# Reading nanobody edits against a SWIM-type domain protein

The target is a SWIM-type domain-containing protein from Sulfolobaceae.

Target sequence: MSSNQTNRLLLKARRVVKEGRFVSLTLNDALFRIFIYIGRNNDYILNLNFCSCSFYIFNVVLRGKYDFCYHVLGLKYALEKDQITKIELYADDFKEILTEIYAYGKSLKLRRILNKVES

Starting nanobody, numbered sequentially like the target: EVQLVESGGGLVQPGRSLTLSCAASGFSVSEYSAGWYRQAPGKQRELVAAISSRSTIYADSVKGRFTISRDNAKNSIYLQMNSLRPEDTALYYCAKLVTITRNGKIYLVELYWGQGTQVTVSS

Structure prediction before any mutation:
């Protein structure tokens, strides 16, 4: 991965952190959490070593052209700066959100919850 | 299925007390946030009190008069309402809440609520 590729990813990662796109979902009774990137049209499940986005699958995993996607870099930066929206959920709510992301590419339930904090 | 069933409402005179109960099923009140909301005619729904594993929150208008509590063995939540005023007249309902932390601020967001129990305070 070239230094120009790295710089482009870093700039975009810093921008999306400022847009507040990183959410952690914590399952209270299992001490388990996942991170979600809230995209314009899609939600991506991720951690520091993986992202469900197409860029990660094709350019990092399959083709090896990049070391990271900007979502993974953004997550690292968001964690360092404590720019994560944290939500504690029950198992059924957690399952519903993941099911919506799997089935439709995004969770309307998650987005409805998030919209209520900007009142 | 999450269900919340409120009871204990009624007609009472100003200055009297009333206890509301909320029987919860489909989640544990010991591990999650829950709360009481009220809606008076022509007004928007407002938070009255909320309880989590560690803390309680009260609306300014009810502080010192209302107390939220829970009974983990009965999976139930209560609202003790003392020194009732006509302004407390409303439909009261309990809600299952999620806690959101963002930029150092804590938000309570309702996911489910019941059908409510009417409290009427009048002479």
């Amino acid at each position: 991965m070239s230094s120009n590729q790295t710089n482009r990813l870093l700039l975009k990662a810093r921008r999306v952190v400022k847009e507040g796109r990183f959410v952690s979902l914590t399952l209270n009774d299992a001490l388990f959490r996942i991170f979600i990137y809230i995209g314009r049209n899609n939600d991506y499940i991720l951690n520091l070593n993986f992202c469900s986005c197409s860029f990660y699958i094709f350019n990092v995993v399959l083709r090896g052209k990049y070391d990271f996607c900007y979502h993974v870099l953004g997550l690292k930066y968001a964690l360092e700066k404590d720019q994560i929206t944290k939500i504690e959920l029950y198992a059924d709510d957690f399952k519903e959100i993941l099911t919506e992301i799997y089935a439709y590419g995004k969770s309307l339930k998650l987005r409805r919850i998030l919209n209520k904090v900007e009142s | 299925e999450v269900q919340l069933v409120e009871s204990g409402g009624g007609l009472v005179q100003p200055g009297r007390s009333l206890t509301l109960s909320c029987a919860a099923s489909g989640f544990s009140v010991s591990e999650y946030s829950a709360g009481w909301y009220r809606q008076a005619p022509g007004k928007q729904r407002e938070l009255v009190a909320a309880i989590s594993s560690r803390s309680t929150i009260y609306a300014d208008s009810v502080k010192g008069r209302f107390t939220i509590s829970r009974d983990n063995a009965k999976n139930s939540i209560y609202l003790q309402m003392n020194s009732l005023r006509p302004e407390d007249t409303a439909l009261y309902y309990c809600a299952k809440l999620v806690t959101i932390t963002r930029n150092g601020k804590i938000y309570l967001v309702e996911l489910y609520w019941g059908q409510g129990t009417q409290v009427t305070v009048s002479s």

All structures and changes in binding here are computed predictions, and none has been checked by measurement.

## I100R+L111A

Q: What happens when the binder's CDR3 loop takes I100R+L111A?

A: The variant is predicted to bind far more weakly, so the starting design stays. Originally, binder Ile100 rests against target Ile87, Ile113 and Val117, and binder Leu111 also meets Ile113. The variant cannot be placed reliably, so its contacts are unknown. Adding a charge and removing nonpolar surface could each disturb this hydrophobic patch.

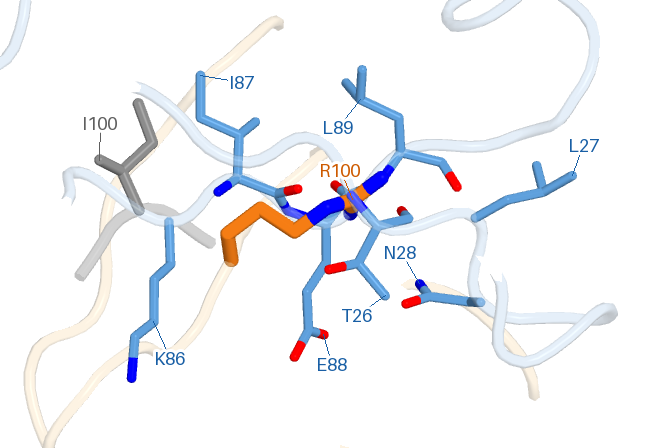
I100R is laid onto the earlier pose, with the old side chain gray, the new one orange and target residues, including Ile87, Glu88 and Leu89, blue. In every panel, a dashed line is a polar contact in that particular model; the description keeps to bonds found in a majority of the models.

## I100F+Y107Q

Q: How does CDR3 respond to I100F+Y107Q?

A: This variant underperforms badly in silico and is set aside. Before the edits, binder Ile100 and Tyr107 both touch target Val117; afterward, no dependable binding arrangement emerges. Phenylalanine is hydrophobic, but its ring may be too bulky for position 100. This pair alone cannot show which edit is responsible.

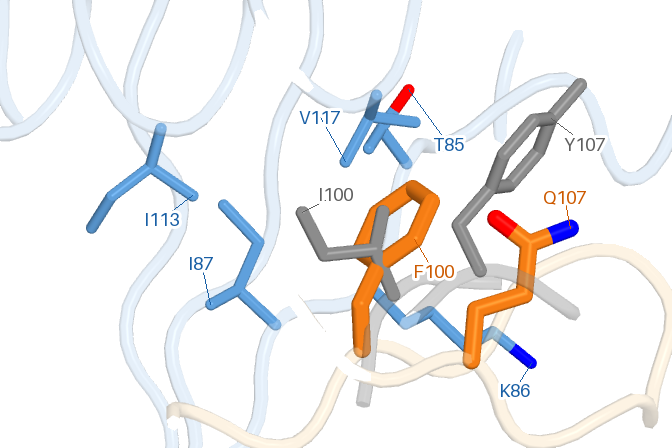
I100F+Y107Q is shown with target Ile87, Ile113 and Val117.

## I100V

Q: What does I100V do on its own?

A: It is predicted to bind more tightly and becomes the best design so far. Binder Val100 keeps the contacts with target Ile87 and Val117 but no longer reaches Ile113. Valine retains isoleucine's branch next to the backbone with one carbon fewer, so it may fit more comfortably despite touching less.

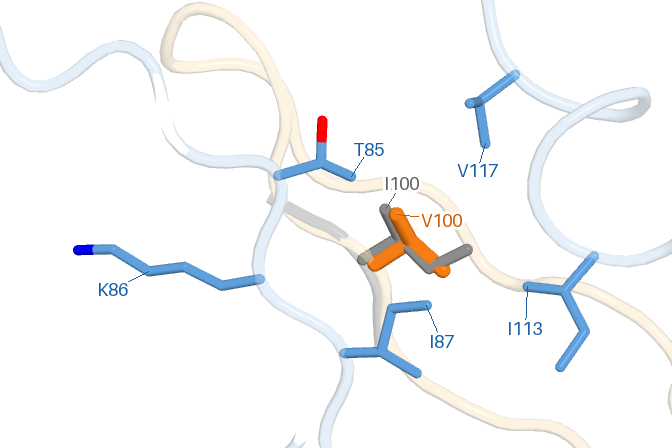
I100V appears beside target Ile87, Ile113 and Val117.

## E31D

Q: Does E31D, which shortens an acidic side chain in CDR1, make a difference?

A: Predicted binding is about the same, and the edit is not kept. Binder Glu31 leans on target Tyr90 and hydrogen-bonds to it through its own backbone. Asp31 keeps only the hydrogen bond, which suggests that the lost packing matters little.

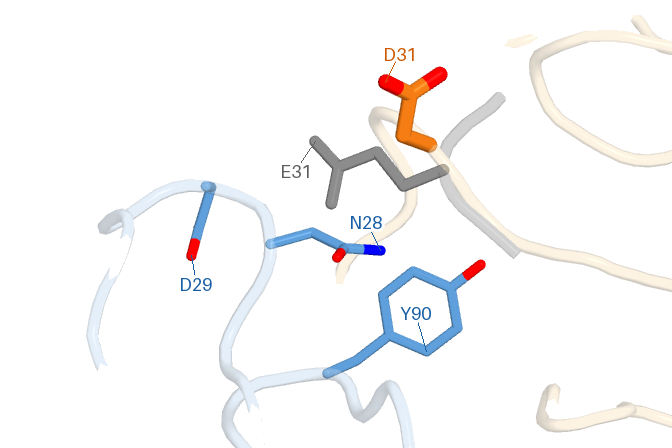
E31D is drawn with target Asn28, Asp29 and Tyr90.

## Y32N+Y107Q

Q: What if Y32N+Y107Q replaces tyrosines in CDR1 and CDR3 with amides?

A: The variant outperforms the best design so far in silico, and both edits are carried forward with I100V. Binder Asn32 still touches target Tyr90, though it gives up tyrosine's hydrogen bonds to the Tyr90 backbone and Asp93. Binder Gln107 retains contact with target Val117 and Glu118 and adds a hydrogen bond to the Glu118 backbone.

Elsewhere, target Tyr90 gains a hydrogen bond with binder Ser53 and loses its bond with the binder's Glu31 backbone, while binder Lys96 comes near the similarly charged target Lys109. The new bonds may outweigh these costs, but neither edit can take sole credit.

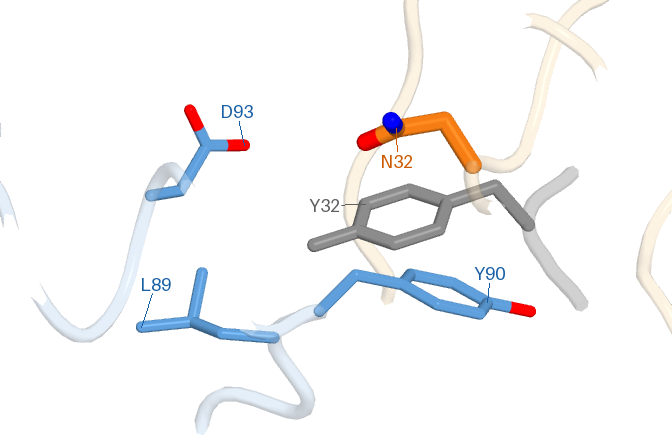
Y32N is shown near target Leu89, Tyr90 and Asp93.

## R54K+V100L

Q: How does the chemically conservative pair R54K+V100L fare?

A: Much weaker binding is predicted, and both edits are dropped. In CDR2, binder Arg54 forms a salt bridge with target Asp29, whereas Lys54 only grazes Asn28. Binder Leu100 keeps target Ile87 and Val117 and also reaches Thr85, and binder Leu111 gains contact with target Lys109. The lost salt bridge, leucine's different size and branching, or both could be responsible.

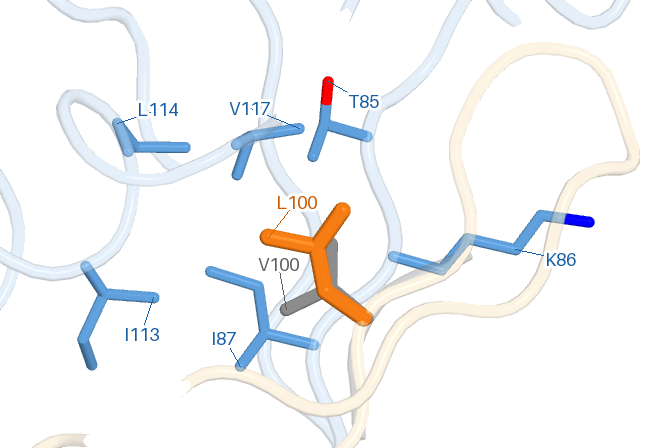
V100L is drawn with target Thr85, Ile87 and Val117.

## L111F+Y112F

Q: What comes of placing phenylalanines at the end of CDR3 with L111F+Y112F?

A: The pair underperforms by a wide margin in silico and is not kept. Binder Phe111 preserves leucine's contact with target Ile113 and extends to Lys109. Binder Tyr112 only brushes target Lys109 and Arg112, and Phe112 has no lasting contact. These small shifts do not explain so large a drop.

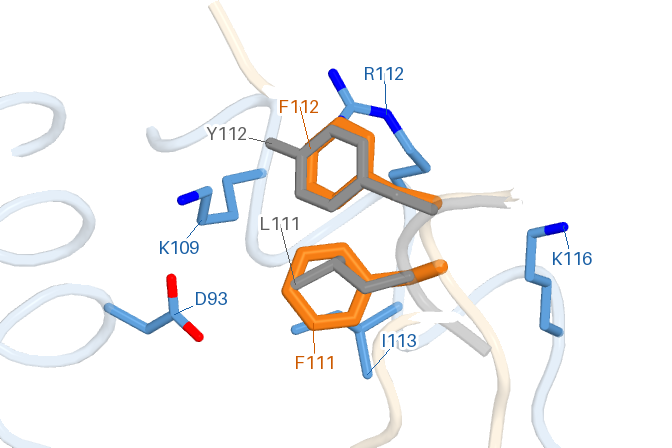
L111F+Y112F appears with target Lys109, Arg112 and Ile113.

## V109W

Q: What is the effect of a larger side chain in CDR3, through V109W?

A: The variant is predicted to bind far more weakly, so valine stays. Binder Val109 sits against target Ile113 and Lys116, and Trp109 spreads onto Leu114 and Val117 as well. However, binder Val98 loses target Ile113, and binder Gln107 loses its hydrogen bond to the target's Glu118 backbone. The large ring seems to gain contact at its neighbors' expense.

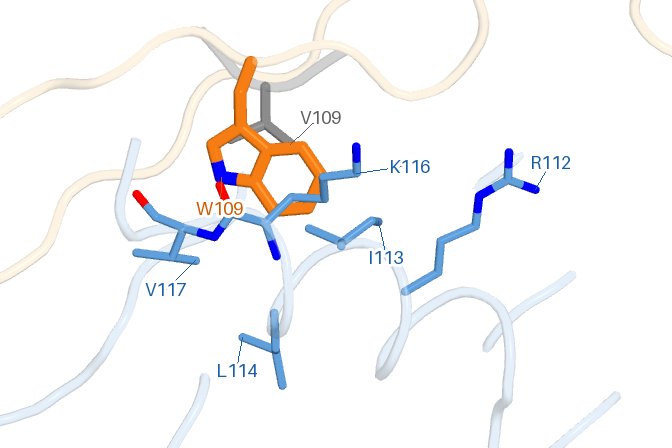
V109W is shown with target Ile113, Leu114, Lys116 and Val117.

## T99Y+E110V

Q: Where does T99Y+E110V, another CDR3 pair, leave the design?

A: Tighter binding is predicted, and both edits join the best design so far. Binder Tyr99, like threonine before it, lies against target Glu88 and hydrogen-bonds with it backbone to backbone. Binder Val110 likewise preserves a backbone hydrogen bond to target Lys116.

The unchanged contacts do not account for the gain. Tyrosine and valine both suit an extended backbone and might support the loop's shape, but that is conjecture, and neither edit is tested alone.

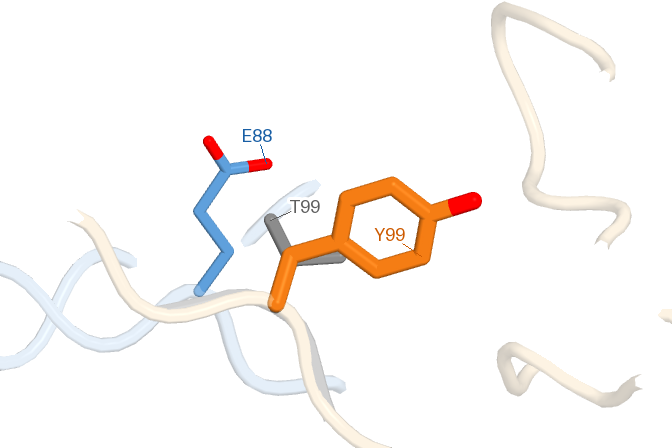
T99Y is drawn beside target Glu88.

## S53M+R102Y

Q: What follows from S53M+R102Y, which spans CDR2 and CDR3?

A: The variant underperforms in silico and is left behind. Binder Ser53 hydrogen-bonds to target Asn28 and Tyr90, while Met53 simply rests on Asp29 and Tyr90. Binder Arg102 hydrogen-bonds to target Thr85 and the Val117 backbone, while Tyr102 lies against Gln83, Ile84 and Thr85. Both edits give up hydrogen bonds, so either may contribute to the loss.

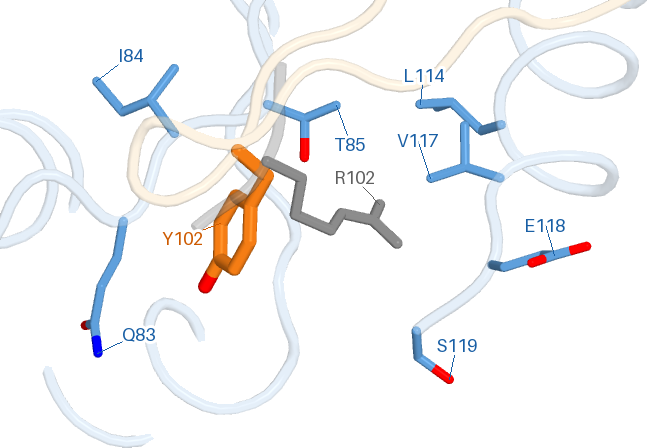
R102Y appears with target Gln83, Ile84, Thr85 and Val117.

## V109D

Q: How does a small acidic side chain do in V109D?

A: Predicted binding is far weaker, and the edit is discarded. The nanobody adopts a different pose, in which binder Asp109 touches and hydrogen-bonds to target Tyr90 instead of meeting Ile113 and Lys116. Although lysine might seem a natural partner, placing a carboxylate against Ile113 probably costs too much in lost hydration.

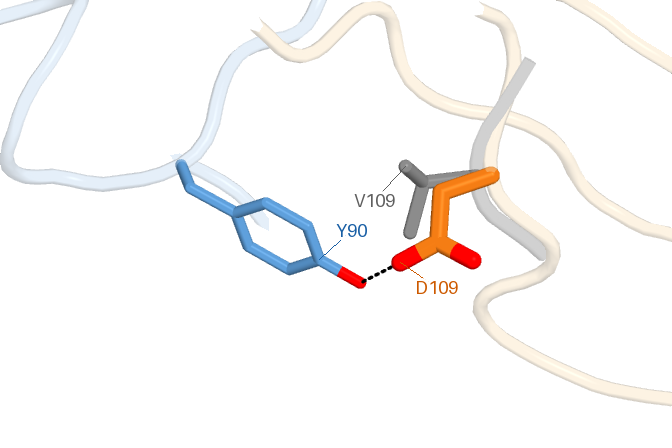
V109D is shown with target Tyr90, with the old binder laid onto the new pose.

## Q107K

Q: What does a positive charge bring to CDR3 in Q107K?

A: The variant is predicted to bind more weakly, so glutamine remains. Binder Gln107 contacts target Glu118 and hydrogen-bonds to its backbone. Lys107 lies on Val117 instead and forms no salt bridge with Glu118. Binder Tyr99 and Arg102 also lose their packing against target Glu88 and Val117, respectively. A salt bridge gained between binder Arg54 and target Asp29 apparently does not compensate.

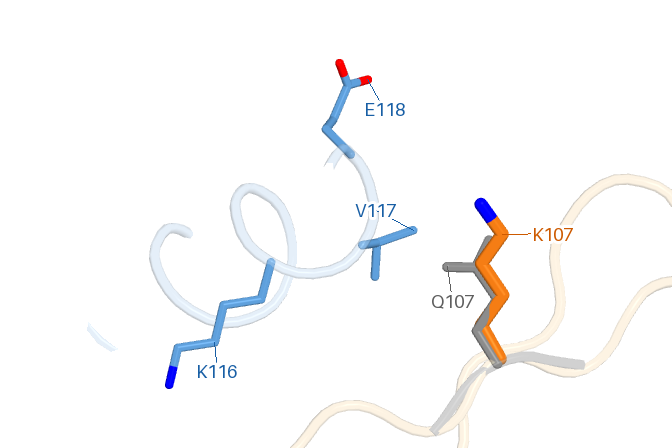
Q107K is drawn with target Lys116, Val117 and Glu118.

## T101Q

Q: Does lengthening a polar CDR3 side chain with T101Q change the outcome?

A: The variant performs about equally in silico, and threonine is retained. Both binder residues hydrogen-bond to target Lys86 through main-chain atoms on each side, which may be why the swap is tolerated. Binder Tyr99 stops packing against target Glu88, at no evident cost.

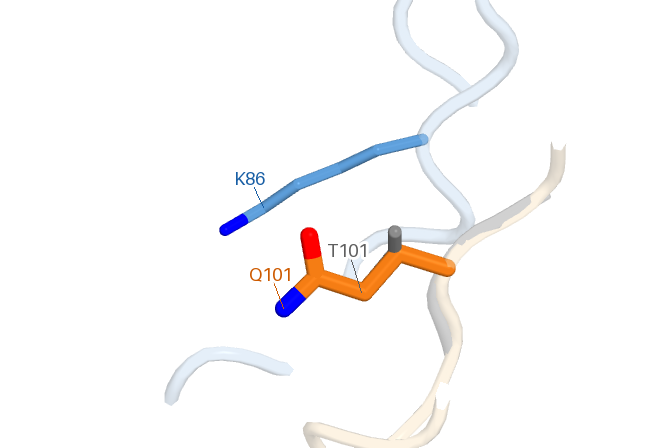
T101Q appears beside target Lys86.

## N32K

Q: What happens when N32K puts a long, basic side chain into CDR1?

A: It underperforms heavily in silico, so asparagine stays. Binder Asn32 only skims target Tyr90 and Asp93 in the best design so far. Lys32 settles against Tyr90, while binder Ser53 loses both its packing and its hydrogen bonds with that residue. The likely cost is that lysine displaces a more useful partner.

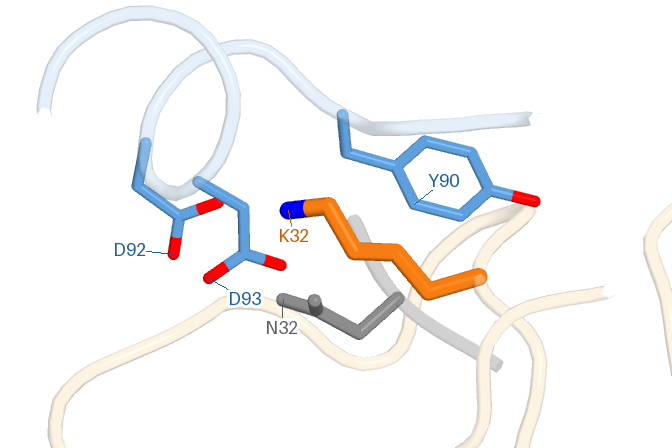
N32K is shown with target Tyr90, Asp92 and Asp93.

## L111I

Q: What does moving a side-chain branch with L111I do?

A: Predicted binding is essentially unchanged, and leucine is kept. Either binder residue covers target Ile113, suggesting that an aliphatic group of this size suffices. Target Asp92 gains a hydrogen bond with binder Asn32 and a salt bridge with binder Lys96, without any clear benefit.

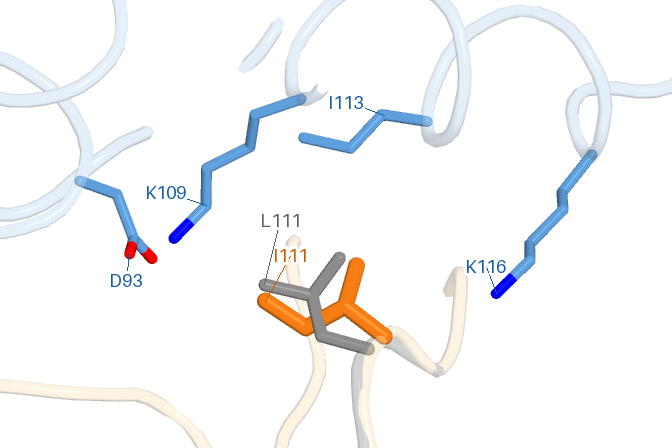
L111I is drawn with target Lys109, Ile113 and Lys116.

## Y32N+T99Y+I100V+Y107Q+E110V

These edits make up the best design overall, which is predicted to bind far more tightly than the start and has a confidently modelled interface.

Final sequence: EVQLVESGGGLVQPGRSLTLSCAASGFSVSENSAGWYRQAPGKQRELVAAISSRSTIYADSVKGRFTISRDNAKNSIYLQMNSLRPEDTALYYCAKLVYVTRNGKIQLVVLYWGQGTQVTVSS

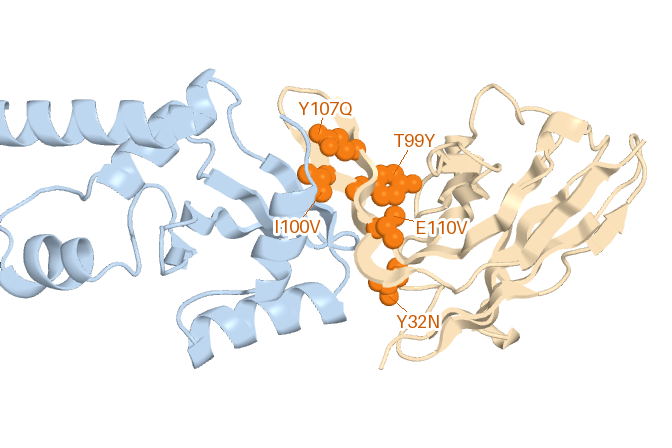
The whole final complex shows the target in pale blue and the binder in pale orange, with side chains that differ from the start as orange spheres.

## What this target wants from a binder

The predictions favor a CDR3 that pairs with the target's strand while covering the neighboring hydrophobic patch. Binder positions 99 and 101 bond through their backbones to target Glu88 and Lys86, and position 110 does so to Lys116 on the helix. These bonds survive the side-chain changes tried, with Tyr99 and Val110 favored as a pair.

On the patch formed by target Ile87, Ile113 and Val117, compact aliphatic side chains do best: valine at binder positions 100 and 109, and leucine or isoleucine at 111, alongside the unedited Val98. Every variant with an aromatic or charged residue at 100, 109 or 111 is predicted to bind far more weakly, although only those at 109 isolate the effect.

Around that patch, the predictions favor hydrogen-bonding side chains: binder Ser53 for target Asn28 and Tyr90, binder Arg102 for target Thr85 and the Val117 backbone, and binder Gln107 for the target's Glu118 backbone. In the final model, binder Arg54 and Lys96 add salt bridges to target Glu88 and Asp93, respectively. Asparagine is favored at binder position 32, and lysine is best avoided both there and at 107. Across the interface, the predictions argue against enlarging a side chain to gain contact when doing so unseats its neighbors.